# Shaping a nanobody against a high-potential iron-sulfur protein

Our target is the high-potential iron-sulfur protein of Thiohalocapsa, from a family of small electron carriers. The site is mostly loops, with a helix on one side and a little strand. Every structure and outcome here is a model's prediction, not an experimental finding.

The target sequence: MNPIDRRKFLFQVAAGASALAMARFVGAEEAKPDLDPNDAYAKAMGFVTDTANADAEKFPKHSMDQSCAKCQLFQAPEGAEKGPCSFFGGRQVPATGWCRNFKPKNAA

The starting nanobody: EVQLVESGGGLVQAGGSLRLSCAASGSISNALNVGWYRQAPGKQRVVVASILDDGEIFYSNSVKGRFTISRDNAKNTVYLQMNSLKPEDTAVYYCWLVTRSGNEYWGQGTQVTVSS

A model of the two together, with the target as the first chain:
């Protein structure tokens, strides 16, 4: 065994218990990637990163006061700039975004 | 709280068919979205088909014309009829549901393997 590996092992066990436990992560790596606006499903749902860019001709229920930040499906704390969207399988959407599945919070 | 249990996966030859079922532990009649994702080894989980709350159906281009999604609200079950299967359809298939309150539920997945 290389002695350098033993010294790295000790150092990595302390930092690696944090970093390598996170590298073997189940929970900490459950964050999904950002939703790609060019994703075929996202495009079919009219997803835009800024609600001002929504295609109101194609999606006439759109209005400027709708955005991911105000959507029931946006699973992020108040004030977050982006967060997971339940409709896109937890992929991250910007708070300023919009899609045709907008549901106002407390709409029930 | 909704639990989703998939069934119907397995090994099938190319050109064959499978029907996946997803039994929900609660009512699906008020779901905003029900559908199926799949994840091939080393790839991201991607949508295959979904039914929206207004009845509109999405299919990915890779399955359009070959797969049919449906649901039976009385049985709280979502189906995926998979015809003309190809080796590239090999993946773990996940049932997926979003409630009106924004809660997201996933099944544990069922393996579909299509041999040439």
């Amino acid at each position: 065994m290389n002695p350098i590996d033993r010294r790295k092992f000790l150092f990595q066990v302390a930092a690696g218990a944090s970093a390598l436990a996170m590298a073997r992560f189940v929970g900490a790596e459950e964050a999904k990637p950002d939703l790609d606006p060019n994703d075929a499903y996202a495009k079919a749902m009219g997803f835009v990163t800024d609600t001002a860019n929504a295609d109101a001709e194609k999606f006439p229920k759109h209005s400027m006061d709708q955005s991911c930040a105000k959507c029931q499906l946006f699973q992020a704390p108040e004030g977050a700039e982006k967060g997971p969207c339940s409709f896109f399988g937890g992929r991250q959407v910007p708070a300023t975004g919009w899609c045709r599945n907008f549901k106002p919070k407390n709409a029930a | 709280e909704v639990q989703l249990v998939e069934s119907g996966g397995g090994l099938v030859q190319a050109g064959g068919s499978l029907r996946l079922s997803c039994a929900a532990s609660g009512s699906i009649s008020n779901a905003l979205n029900v559908g199926w994702y799949r994840q091939a080894p080393g790839k991201q989980r991607v949508v295959v088909a979904s039914i929206l709350d207004d009845g509109e159906i999405f299919y990915s281009n890779s399955v359009k014309g070959r797969f049919t999604i449906s649901r039976d609200n009385a049985k709280n079950t979502v189906y995926l009829q998979m015809n003309s299967l190809k080796p590239e359809d090999t993946a773990v298939y996940y049932c997926w549901l979003v409630t009106r309150s924004g809660n997201e539920y996933w099944g544990q997945g069922t393996q579909v393997t299509v041999s040439s």

Numbering runs sequentially along each chain, not by an antibody scheme. The target's helix offers Ala40, Tyr41, Ala44 and Met45. Its loops supply Gln72, Leu73, Gln75, the stretch from Ser86 to Gly89, and the positively charged Arg100 and Lys103.

Each round alters the best binder so far, the incumbent. Substitutions are always in the binder, and the residues they touch are the target's.

## Round 1

We begin in CDR3 with glycine 102 to tyrosine. The glycine hydrogen-bonds to Ser86 through its backbone. In silico, the substitution should raise affinity, so it carries forward. Tyr102 keeps that bond, adds a backbone bond to Gln75, and lies against Gln72, Leu73 and Lys103. The ring probably covers surface that glycine cannot reach, although the binder's Leu32 gives up its contact with Leu73.

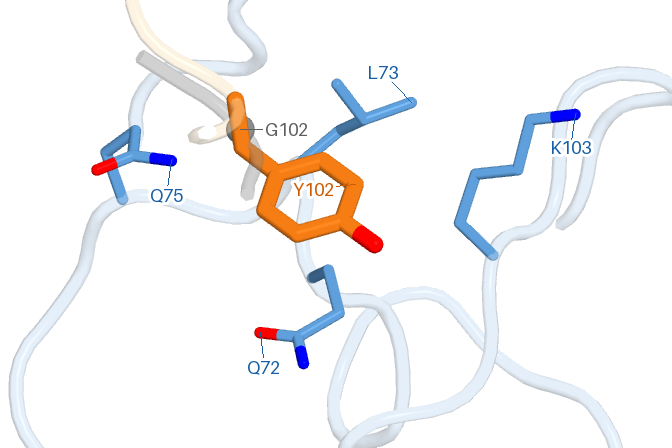
Glycine 102 to tyrosine beside Gln72, Leu73, Gln75 and Lys103, with the old residue gray, the new one orange and the target's residues blue. In every panel, a dashed line is a polar contact in that particular model; some don't hold up in repeat predictions, and the text doesn't count them.

## Round 2

Next come aspartate 54 to glutamate in CDR2 and glutamate 104 to isoleucine in CDR3. Asp54 forms a salt bridge with the target's Arg100, while Glu104 rests on Ser86 and Gly89. The modeled complex suggests that the pair loosens binding. Neither newcomer holds a steady contact, and the binder's Tyr102 loses its bond to Gln75. Keeping the charge at 54 may not suffice if the reach changes, but either substitution could be responsible.

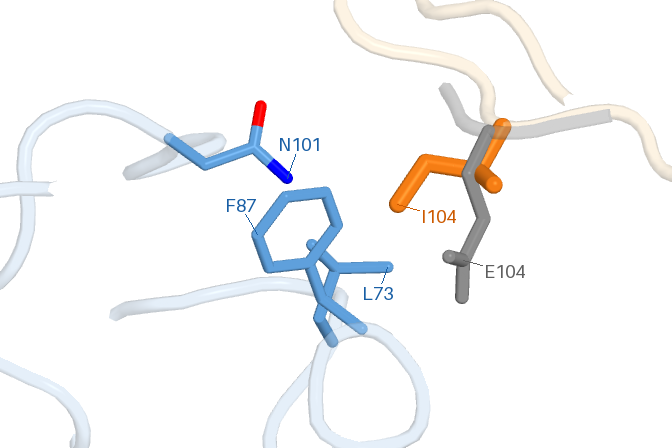
Glutamate 104 to isoleucine, with target Leu73, Phe87 and Asn101.

## Round 3

Now we take aspartate 54 to phenylalanine, replacing that partner of Arg100 on its own. This binder is predicted to fall far short of the incumbent. The model cannot place it confidently on the target. A bulky, uncharged ring is presumably a poor replacement for a carboxylate facing arginine.

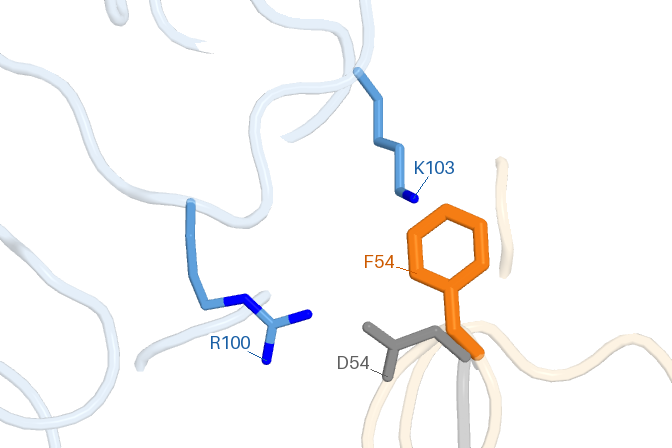
Aspartate 54 to phenylalanine, near target Arg100 and Lys103.

## Round 4

Both CDR2 acids that pair with Arg100 change: aspartate 54 to asparagine and glutamate 56 to aspartate. In silico, affinity should drop sharply. Asp56 keeps its salt bridge, but Asn54 only grazes the arginine. Asparagine has aspartate's shape without its charge, making position 54 the likelier cause.

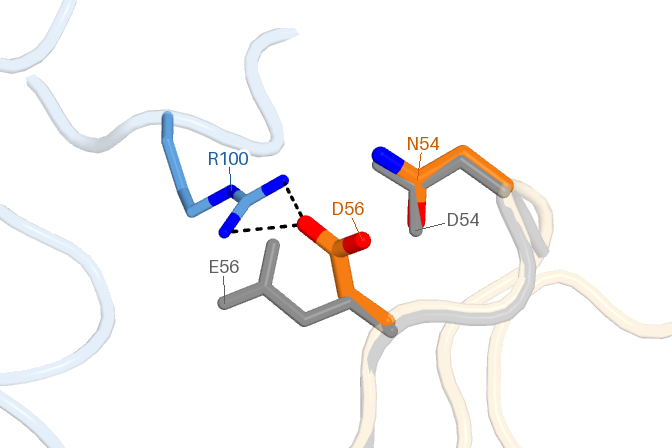
Aspartate 54 to asparagine and glutamate 56 to aspartate, with target Arg100.

## Round 5

We pair leucine 52 to phenylalanine with aspartate 54 to asparagine. Leu52, in CDR2, nestles against Met45 and Phe87, and Asp54 bridges to Arg100. The modeled complex suggests much looser binding. No reliable arrangement emerges, and with the acid gone too, we cannot judge the larger ring separately.

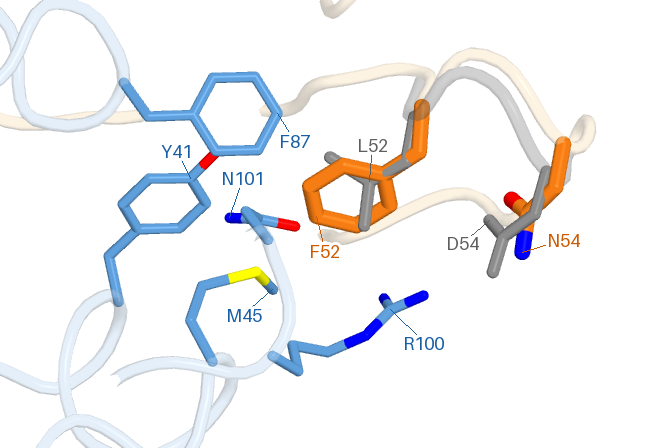
Leucine 52 to phenylalanine and aspartate 54 to asparagine, with target Met45, Phe87 and Arg100.

## Round 6

Here we try leucine 32 to glutamine and leucine 52 to arginine. Leu32, in CDR1, just brushes Leu73 and Lys103, while Leu52 sits on Met45 and Phe87. The variant is expected to bind far less well than the incumbent. Its position on the target is uncertain. A positive charge on a greasy patch near Arg100 is a plausible problem, though it is not tested alone.

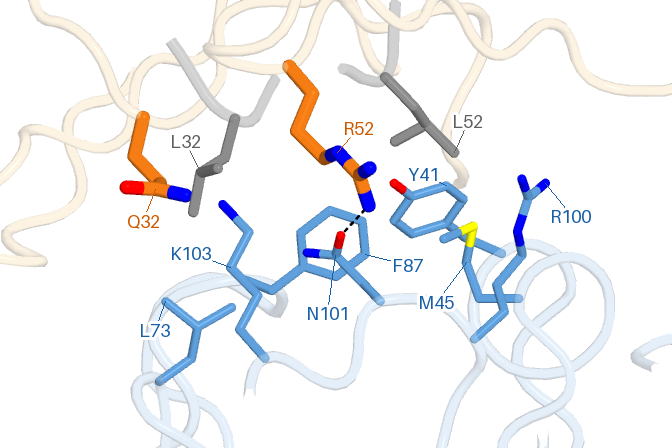
Leucine 32 to glutamine and leucine 52 to arginine, with target Met45, Leu73, Phe87 and Lys103.

## Round 7

The substitutions are phenylalanine 58 to leucine and tyrosine 102 to tryptophan. Phe58, in CDR2, covers Ala40, Tyr41 and Ala44 on the helix, and Tyr102 covers Gln72, Leu73 and Lys103. In silico, affinity should fall steeply. The model settles on no convincing complex. Leucine may cover too little, tryptophan may be too large, or both.

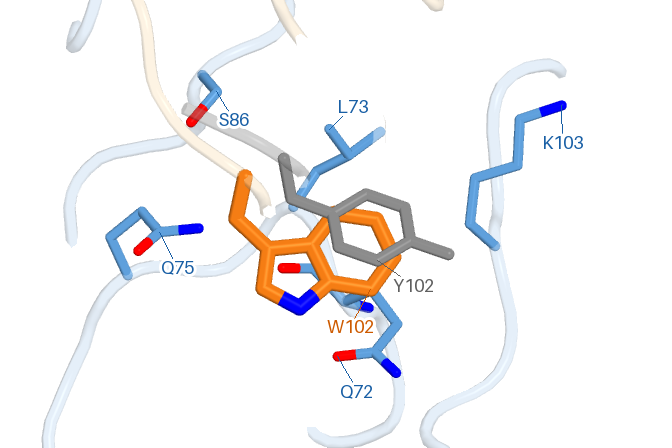
Tyrosine 102 to tryptophan, with target Gln72, Leu73, Gln75, Ser86 and Lys103.

## Round 8

Now glutamate 56 to aspartate comes alone, shortening one partner of Arg100. The modeled complex suggests essentially unchanged binding, and the incumbent stays. The salt bridge survives, so either acid seems able to reach. That points to Asn54 as the trouble in round 4.

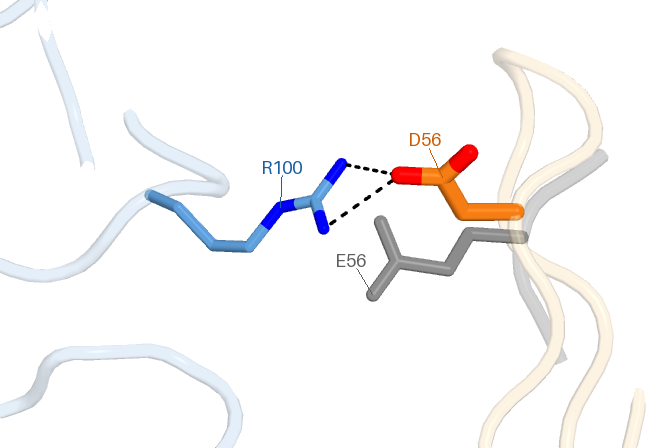
Glutamate 56 to aspartate, with target Arg100.

## Round 9

We combine leucine 52 to tyrosine with tryptophan 96 to glutamine. Leu52 touches Met45 and Phe87, and Trp96, in CDR3, touches Phe87 and Gly89. This binder is predicted to trail the incumbent by a wide margin. There is no trustworthy placement to inspect, but disturbing two nonpolar neighbors of Phe87 together could explain it.

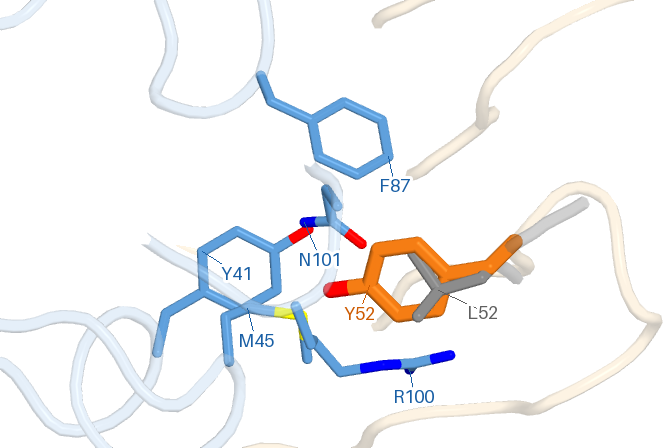
Leucine 52 to tyrosine, with target Tyr41, Met45, Phe87 and Arg100.

## Round 10

Next are aspartate 53 to tyrosine and tyrosine 102 to methionine. Asp53, in CDR2, makes a salt bridge with Lys103, which Tyr102 also leans on. In silico, the pair should greatly lower affinity. The binding geometry is unresolved. Lys103 loses both a charged partner and a neighboring ring, and either might matter.

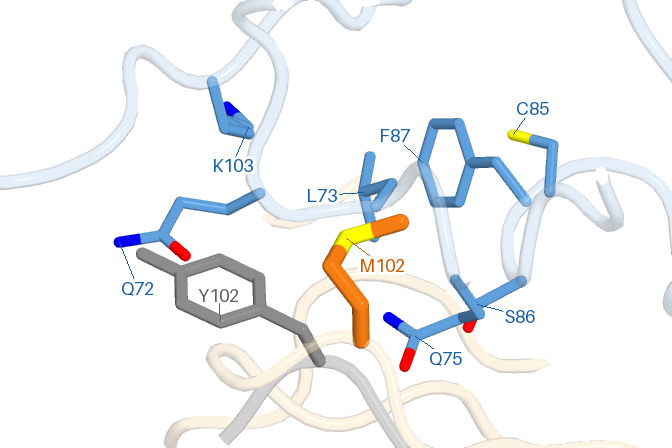
Tyrosine 102 to methionine, with target Gln72, Leu73, Ser86 and Lys103.

## Round 11

This round removes two hydroxyls: serine 50 to alanine and tyrosine 102 to phenylalanine. Ser50, in CDR2, contacts Tyr41, and Tyr102 spans Gln72, Leu73 and Lys103. The modeled complex suggests about the same binding, so we keep the incumbent. Ala50 hardly reaches Tyr41. Phe102 loses Lys103 and the Gln75 bond but retains Gln72, Leu73 and the Ser86 bond. The ring appears to matter more than its hydroxyl.

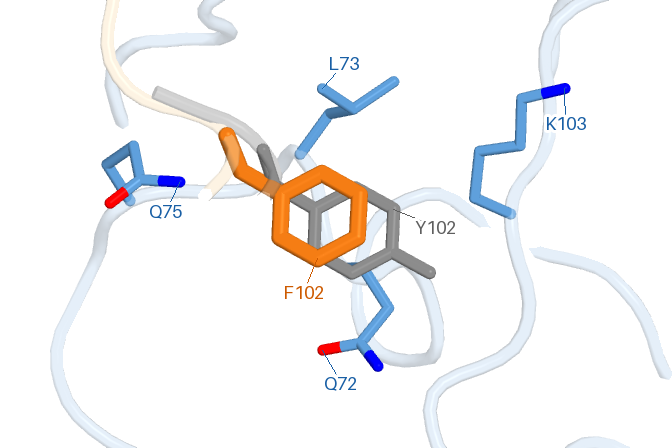
Tyrosine 102 to phenylalanine, with target Gln72, Leu73, Gln75 and Lys103.

## Round 12

We try aspartate 53 to serine with tyrosine 102 to glycine, changing Lys103's salt-bridge partner and the ring beside it. The variant is expected to bind less well than the incumbent. Ser53 scarcely meets Lys103, and Gly102 keeps only the Ser86 bond, though the binder's Leu32 regains Leu73. Undoing round 1 could account for this, so serine's share is unclear.

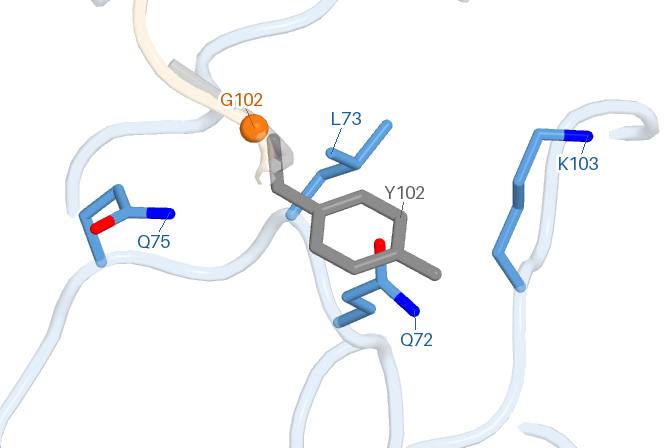
Tyrosine 102 to glycine, with target Gln72, Leu73, Gln75 and Lys103.

## Round 13

Now come leucine 52 to tyrosine and glutamate 104 to tyrosine. The leucine meets Met45 and Phe87, and the glutamate meets Ser86 and Gly89. In silico, affinity should be much lower. The model finds no dependable fit. Every replacement of Leu52 has accompanied a large predicted loss, hinting at limited room, but always alongside another substitution.

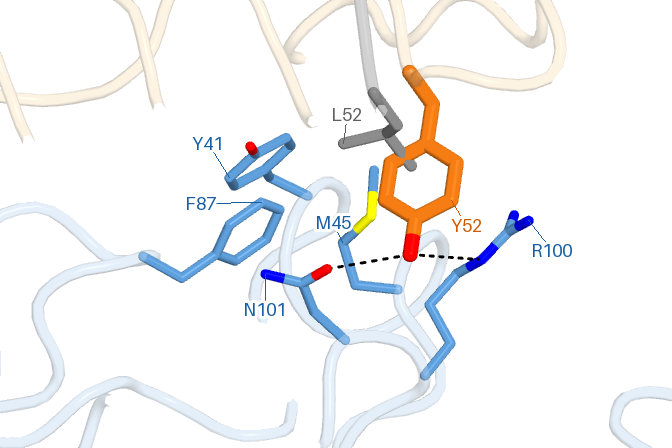
Leucine 52 to tyrosine, with target Tyr41, Met45, Phe87 and Arg100.

## Round 14

Tyrosine 102 to asparagine puts a small amide in place of the ring on Gln72, Leu73 and Lys103. The modeled complex suggests looser binding. Asn102 hydrogen-bonds to Ser86 and touches Gly90, leaving the ring's patch behind, and the binder's Glu104 loses Ser86. These polar contacts apparently cannot replace the aromatic packing.

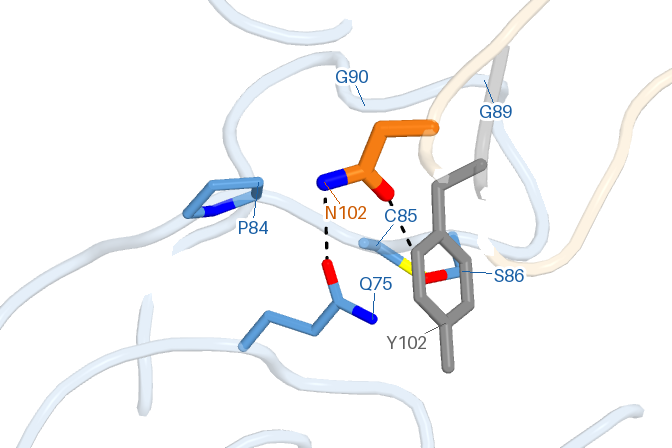
Tyrosine 102 to asparagine, with target Gln75, Ser86, Gly89 and Gly90.

## Round 15

We take asparagine 33 to arginine in CDR1 and tryptophan 96 to threonine. Both original residues lie against Phe87, and the tryptophan also reaches Gly89. This binder is predicted to do far worse than the incumbent. It cannot be positioned with confidence. A long charged chain and a much smaller side chain may both suit Phe87 poorly.

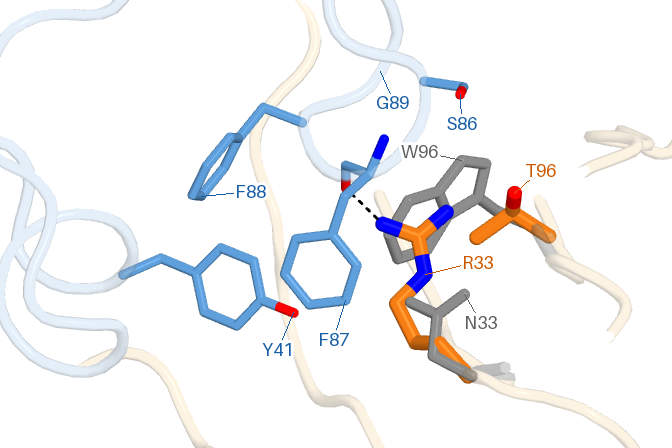
Asparagine 33 to arginine and tryptophan 96 to threonine, with target Tyr41, Phe87 and Gly89.

## Round 16

Here aspartate 54 to serine joins tyrosine 102 to asparagine, replacing a partner of Arg100 and the ring on Leu73. In silico, they should lower affinity. The binder shifts, and its Trp96 and Val98 leave Phe87 and Ser86. Ser54 merely skims Lys103, while Asn102 touches Gln75 and Gly90 and bonds to Ser86 and the target's Lys32. Asn102 alone already brings a predicted loss, so serine's cost is uncertain.

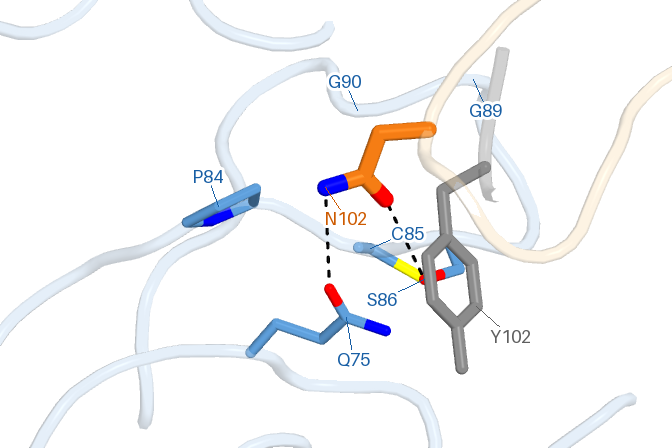
Tyrosine 102 to asparagine, with target Gln75, Ser86, Gly89 and Gly90.

## Round 17

The pair is phenylalanine 58 to tyrosine and the binder's own arginine 100 to serine. Phe58 covers Ala40, Tyr41 and Ala44, while this CDR3 arginine has no stable contact. The modeled complex suggests tighter binding, and both carry forward. Tyr58 keeps Tyr41 and Ala44, and Ser100 makes no lasting contact either, so contacts do not explain the gain. Shedding positive charge may help against a site bearing arginine and lysine, but neither substitution is isolated.

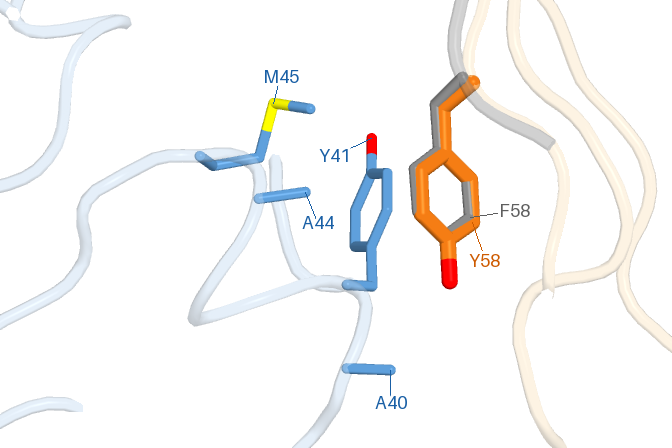
Phenylalanine 58 to tyrosine, with target Ala40, Tyr41, Ala44 and Met45.

## Round 18

We combine glutamate 56 to aspartate with glutamate 104 to glutamine. Glu56 pairs with the target's Arg100, and Glu104 rests on Ser86 and Gly89. This binder is predicted to outperform the incumbent, and takes its place. Both positions keep their contacts, and the binder's Asn33 gains a hydrogen bond to Tyr41. Asp56 made little difference in an earlier background, which tentatively points to Gln104. A neutral amide may suit that uncharged loop better.

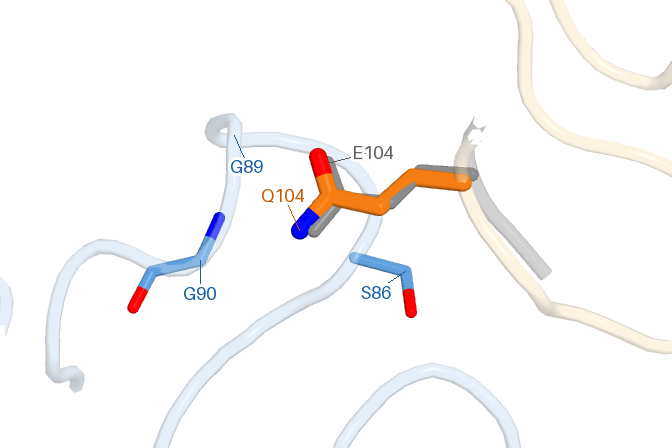
Glutamate 104 to glutamine, with target Ser86, Gly89 and Gly90.

## Round 19

On this incumbent we revisit aspartate 53 to serine and tyrosine 102 to glycine, replacing the bridge to Lys103 and the ring on Gln72, Leu73 and Lys103. In silico, affinity should fall sharply. Ser53 again hardly reaches Lys103, and Gly102 holds only Ser86. The lost packing and charge pairing are the likely causes, though the contacts do not show why the drop exceeds round 12's.

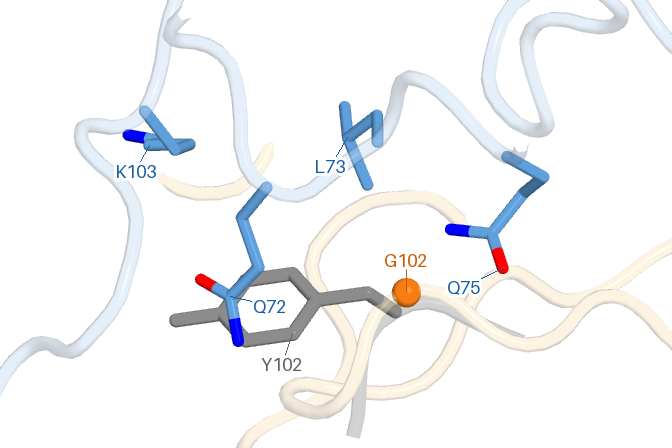
Tyrosine 102 to glycine, with target Gln72, Leu73, Gln75 and Lys103.

## What the target wants

The best design comes from round 18, with Asp56, Tyr58, Ser100, Tyr102 and Gln104 replacing the starting residues. It is predicted to bind far better than the start, with moderate confidence in the interface.

Its sequence: EVQLVESGGGLVQAGGSLRLSCAASGSISNALNVGWYRQAPGKQRVVVASILDDGDIYYSNSVKGRFTISRDNAKNTVYLQMNSLKPEDTAVYYCWLVTSSYNQYWGQGTQVTVSS

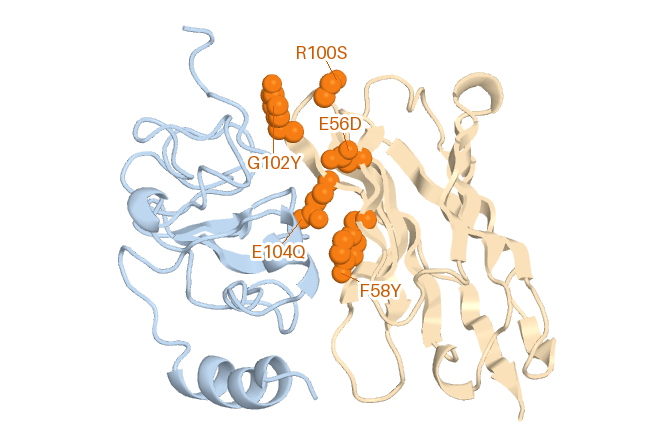
The final complex, with the target pale blue, the binder pale orange and side chains that differ from the start as orange spheres.

The predictions favor a tyrosine or phenylalanine ring at binder position 102, over the target's Gln72 and Leu73. They favor acids facing the target's Arg100: aspartate at 54, and either aspartate or glutamate at 56. Asp53 opposite Lys103 also looks worth keeping, though it never changes alone.

Paired substitutions, which are weaker evidence, support keeping the binder's Leu52 and Trp96 around Phe87, Asn33 beside Tyr41, and an aromatic at 58 against the helix. They also favor glutamine at 104 and serine at 100.

The predictions argue against removing the charge at 54 or trading the ring at 102 for a small residue. More tentatively, they discourage crowding position 52, shrinking position 96, or placing arginine beside the target's Phe87.